Designing an antibody Fv against a DUF4242 domain-containing protein

The target was a bacterial DUF4242 domain-containing protein: MAKPIYKVWFMNYKDPWYKLTTEEQNKLQKQVEESEKQVGGEYVMVCMSATEEWLAWGVVKYPDFESAQKHAENLFRMNWFDYVESKTYLGTEMPQA

The starting Fv, numbered sequentially along each chain, was: VH: EVQLQQSGAELVKPGASVKLSCTASGFRLKNYFLHWVKQRPEQGLEWIGRIFPSDGDTKYDPKFQGKATITADTSSNAAYLQLSSLTSEDTAVYFCARQRLTRFYWGQGTLVTVSS VL: DIVLTQSPASLAVSLGQRATISCRASESLNPMQLLGMHWYQQKPGQPPKLLIYRLLFLASGIPTRFSGSGSRTDFTLTINPVEADDVATYYCQQGASAPFAFGGGTKLEIK

All structures and binding changes described here were computed, not measured.

The first variant combined VL Y53V and VL F57M. Framework residue Y53 had hydrogen-bonded to the target's A50 backbone, while F57, in CDR-L2, lay against target M48, S49 and A50. Computed binding went down. The valine made no lasting contact and the methionine reached only A50, so either change could have loosened the hold on this stretch.

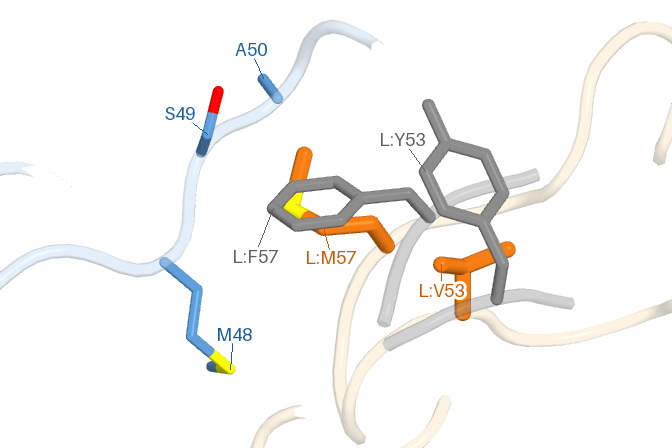
VL F57M and Y53V beside target M48, S49 and A50, with old side chains gray, new ones orange and target residues blue. Each close-up shows one of several predicted models, with close polar atoms joined by dashes; a bond that most other predictions lack is treated as absent in the text.

Next, VH T102V replaced a CDR-H3 threonine that grazed target Y18 and L55, and VL F57L replaced the same phenylalanine. This was a much poorer predicted binder. The valine only brushed Y18, the leucine kept just M48, and the VL Y53 hydrogen bond disappeared. A flat ring may span target residues 48 to 50 better than an aliphatic chain, though the valine could share the blame.

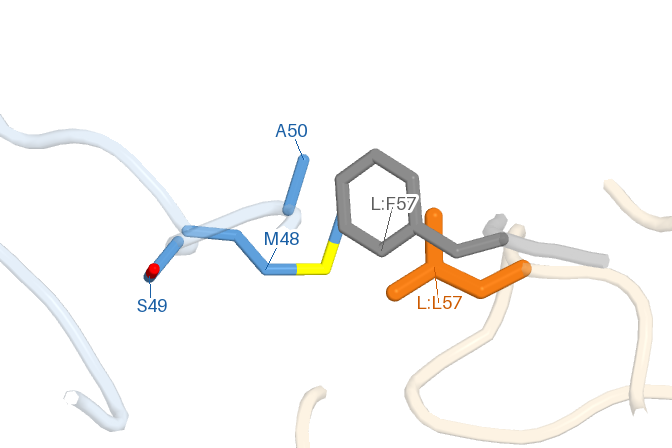
VL F57L with target M48, S49 and A50.

VH F33L came with VL R54K. In CDR-H1, F33 had rested on target D15, Y18 and K19; in CDR-L2, R54 had bonded to the target backbone at S49, T51 and W54. The ranking hardly moved. The leucine retained only Y18, but the lysine bonded to the backbone of S49, W54 and L55, suggesting that either cationic donor could serve there. The starting sequence remained the working design.

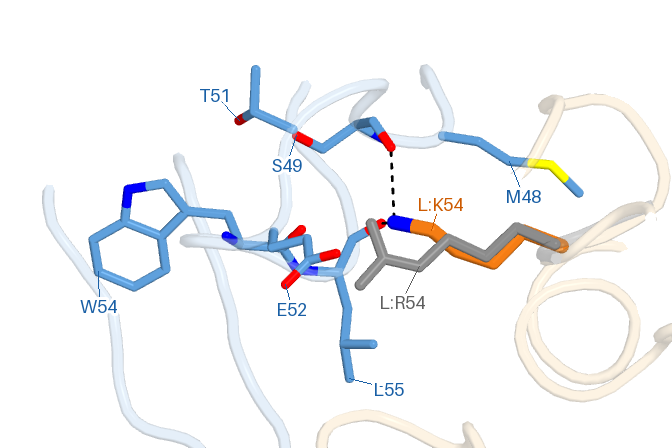
VL R54K near target S49, T51, W54 and L55.

Then came VH F52Y and VH L101R. F52, in CDR-H2, had leaned on target D15 and K19, and L101, in CDR-H3, on target N12 and L55. The modelled interface improved, and this became the working design. Both new residues kept that packing while adding a hydrogen bond, the tyrosine to D15 and the arginine to N12. Supplying polar partners without sacrificing packing probably helped, although the two contributions could not be separated.

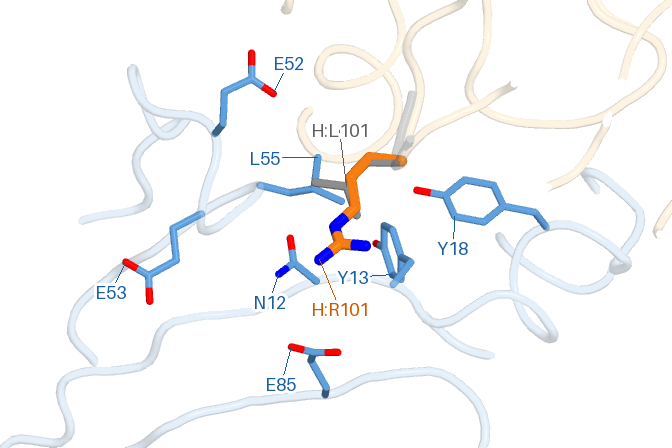
VH L101R among target N12, E52, E53 and L55.

VH D57S altered a CDR-H2 aspartate lying against target K19, and VL Q33P a CDR-L1 glutamine at the fringe of target T22 and N26. The variant ranked lower. Serine scarcely reached K19, and proline had no stable contact. Losing negative charge near the lysine may have mattered, as may constraining the loop with proline.

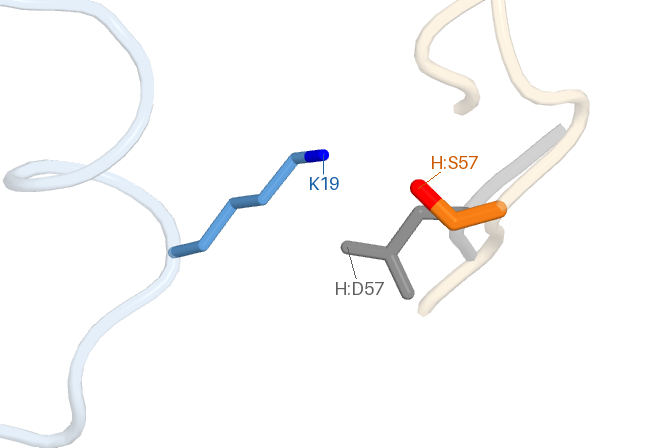
VH D57S next to target K19.

VL M32W, made alone, changed a CDR-L1 methionine that contacted target M11 and Y13. Computed binding went up, and the tryptophan was carried forward. It settled against different target residues: W9 and V46 on the strands and Q29 on a helix. The broad indole probably bridged these surfaces better than a slender methionine could.

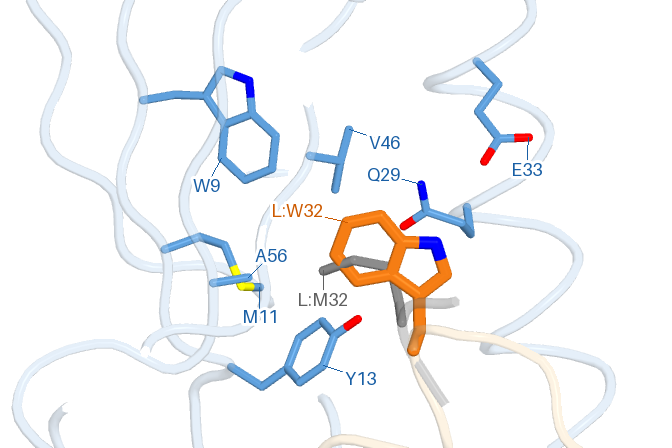
VL M32W amid target W9, M11, Y13, Q29 and V46.

VL W32S then exchanged that tryptophan, while VL L34R replaced a nearby leucine touching target M48. The variant was predicted to bind more weakly. Serine contacted target Y13 and hydrogen-bonded to W17, but the tryptophan's packing was gone and the arginine found no steady partner. This surface seemed to prefer nonpolar bulk to new polar groups.

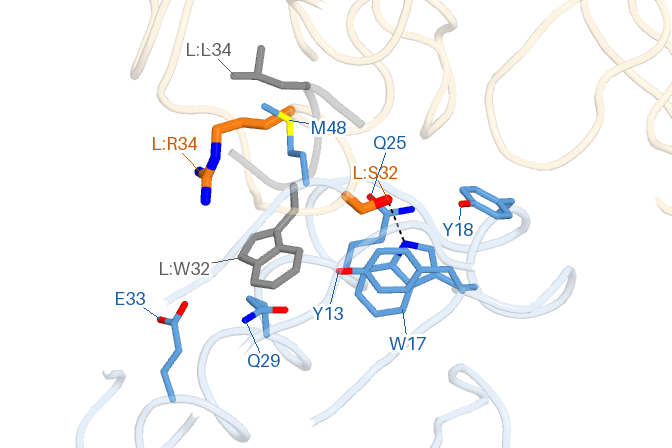
VL W32S and L34R with target Y13, W17, Q29 and M48.

VH R103F was paired with VL Y53K. R103, in CDR-H3, had formed a salt bridge with target E52; Y53 had touched E52 as well as bonding to the A50 backbone. Computed binding stayed about level, and neither substitution was kept. Phenylalanine made no persistent contact, but lysine took up a salt bridge to E52, so one chain may have compensated for the other.

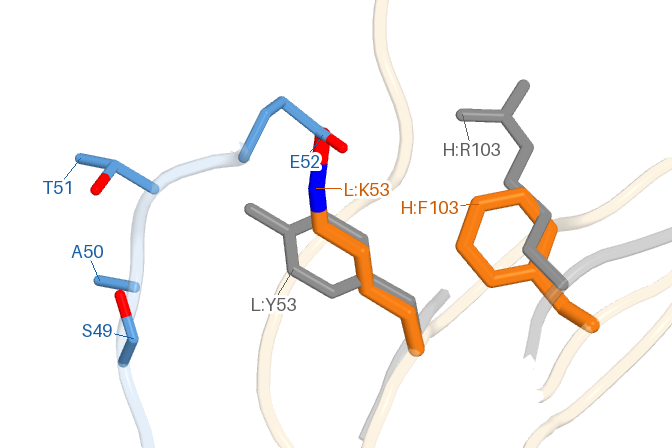
VL Y53K and VH R103F around target A50 and E52.

VH R103K changed that same E52-pairing arginine on its own. The modelled interface was essentially unchanged. Lysine preserved the salt bridge, suggesting that arginine's particular shape was not needed. The working design kept R103.

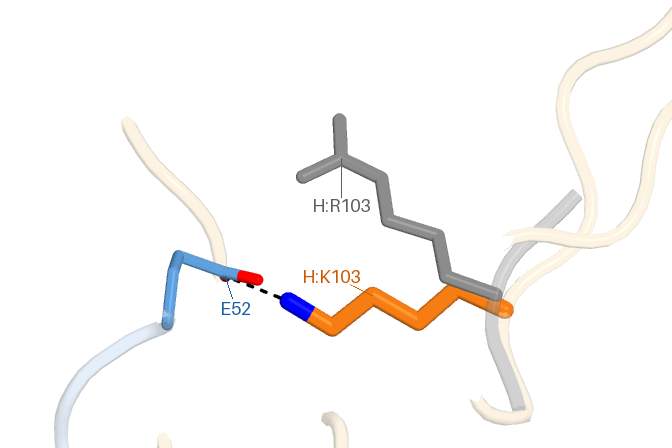
VH R103K and target E52.

VH D55L replaced a CDR-H2 aspartate salt-bridged to target K19, and VL F57H replaced the phenylalanine covering target M48 to A50. The modelled interface deteriorated sharply. The leucine could not pair with the lysine, and VH D57 lost K19 too. Histidine held S49 and A50 but not M48, while VL W32 left target W9 and V46. Both charge pairing and nonpolar packing had suffered, and either might explain the drop.

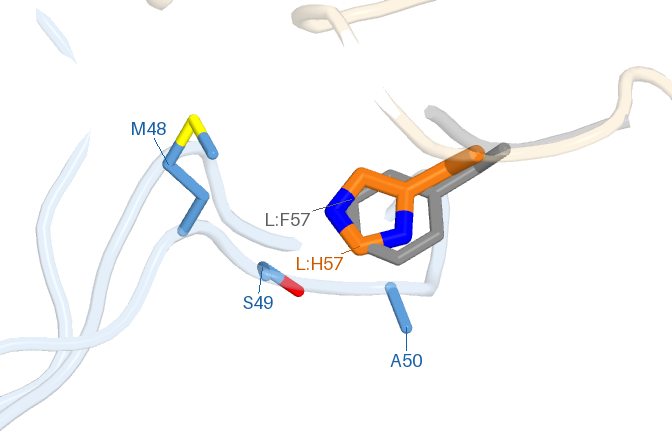
VL F57H beside target M48, S49 and A50.

The next variant carried VH T102S and VL P31R. The threonine had lain against target Y18, whereas the CDR-L1 proline only skimmed target M48. This was a better predicted binder and became the working design. Serine eased away from Y18, and arginine reached target V46, presumably through its long aliphatic portion. VL L56 also met target M48, and the VL A96 backbone bonded to target Q25. The wider footprint may have helped, but neither substitution was tested alone.

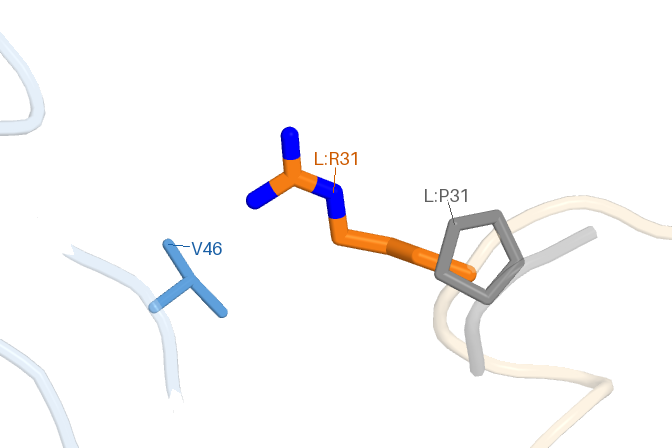
VL P31R with target V46.

VH F33W enlarged the ring resting on target D15, Y18 and K19, and VH Q99L changed a CDR-H3 glutamine that just reached Y18. The pair ranked lower. Tryptophan bonded to the D15 backbone and leucine took over the packing on Y18, but VH Y52 lost target K19 and VL S97 no longer pressed against target T22. The extra bulk may have displaced neighbors, though the contacts gave no clear answer.

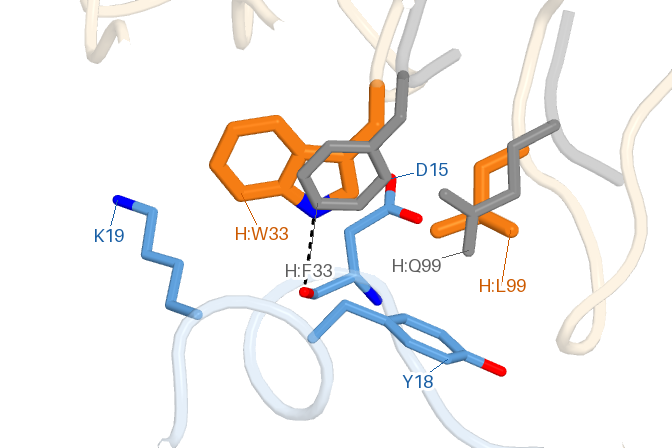
VH F33W and Q99L by target D15, Y18 and K19.

VH R100K shortened another CDR-H3 arginine, which by then was salt-bridged to target E52. The ranking held roughly steady, and the arginine stayed. Lysine made no lasting contact, so this bridge was apparently dispensable, perhaps because VH R103 still paired with E52.

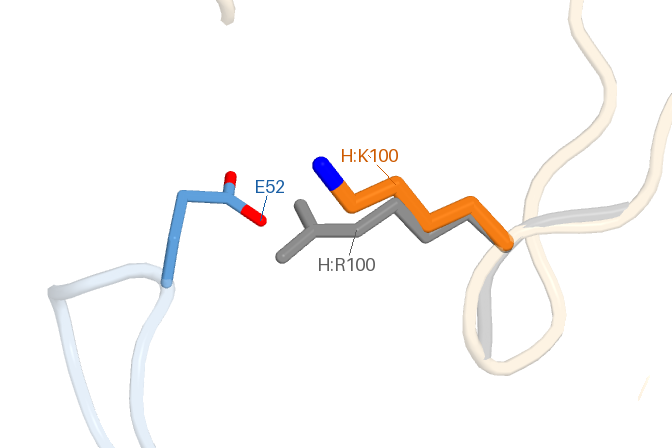
VH R100K and target E52.

VH R101K was combined with VL L35G. R101 had hydrogen-bonded to target N12 and the backbone of E52 and E53, and lain against L55; L35, in CDR-L1, had covered target M48 and L55. Computed binding went down. Both replacements made only glancing contacts, and VL L34 and L56 also left M48. Lysine probably could not reproduce arginine's spread of hydrogen bonds, while glycine had no side chain to cover the nonpolar patch.

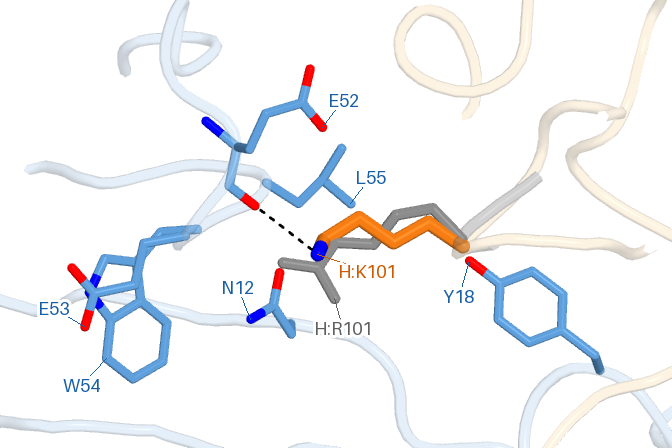
VH R101K near target N12, E52, E53 and L55.

VH D55G removed the aspartate paired with target K19, and VL R31H replaced the arginine on target V46. The variant was predicted to bind far more weakly. Neither new residue held a contact, and VH D57 again lost K19. Both replacements of D55 had accompanied steep falls, which pointed to that salt bridge, although each came with a second substitution.

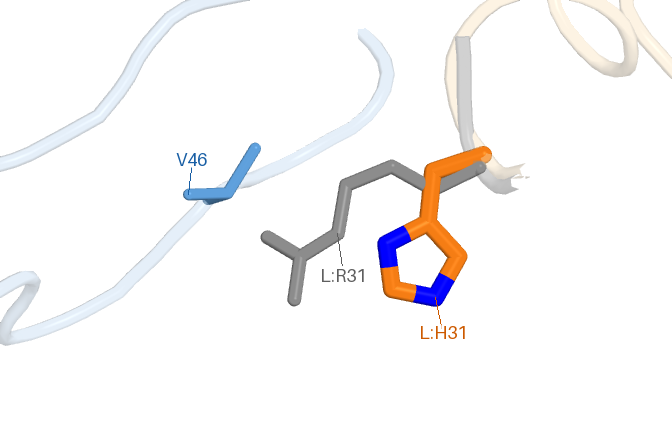
VL R31H with target V46.

The best design overall carried VH F52Y, L101R and T102S with VL P31R and M32W. It ranked far higher than the start, and its interface was modelled with confidence.

Its sequence was: VH: EVQLQQSGAELVKPGASVKLSCTASGFRLKNYFLHWVKQRPEQGLEWIGRIYPSDGDTKYDPKFQGKATITADTSSNAAYLQLSSLTSEDTAVYFCARQRRSRFYWGQGTLVTVSS VL: DIVLTQSPASLAVSLGQRATISCRASESLNRWQLLGMHWYQQKPGQPPKLLIYRLLFLASGIPTRFSGSGSRTDFTLTINPVEADDVATYYCQQGASAPFAFGGGTKLEIK

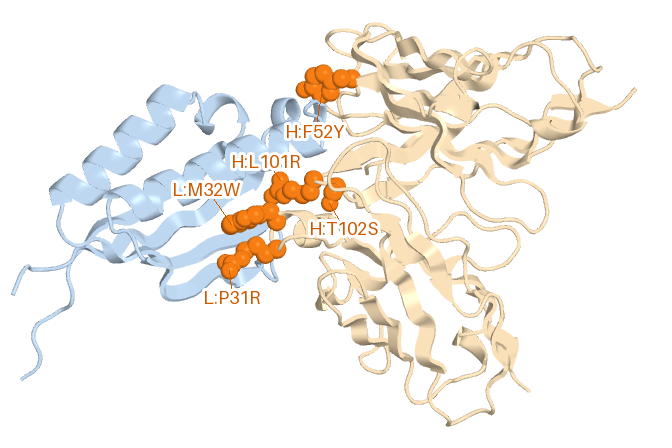
The final complex, with the target pale blue, the binder pale orange and side chains that differ from the start as orange spheres.

The predictions favored broad nonpolar coverage from VL. The clearest case, because its gain was isolated, was tryptophan at VL 32, which in the best design lay on target W9, Q29 and V46 and hydrogen-bonded to E33. Arginine at VL 31 reached target V46, leucines at VL 34 and 35 covered target M48, and phenylalanine at VL 57 spanned M48 to A50. The backbone of the adjoining target loop was served by donors, tyrosine at VL 53 and arginine or lysine at VL 54.

From VH, the predictions favored aspartates at 55 and 57 beside target K19, tyrosine at 52 for target D15, and arginine at 101 for target N12 and the E52–E53 backbone. A positive partner for target E52 persisted, but its identity and position appeared flexible. The changes to avoid, with the caution that they were tested in pairs, were removing the acids near K19, replacing VL F57, shrinking VL W32 or L35, trading VH R101 for lysine, and adding bulk at VH 33.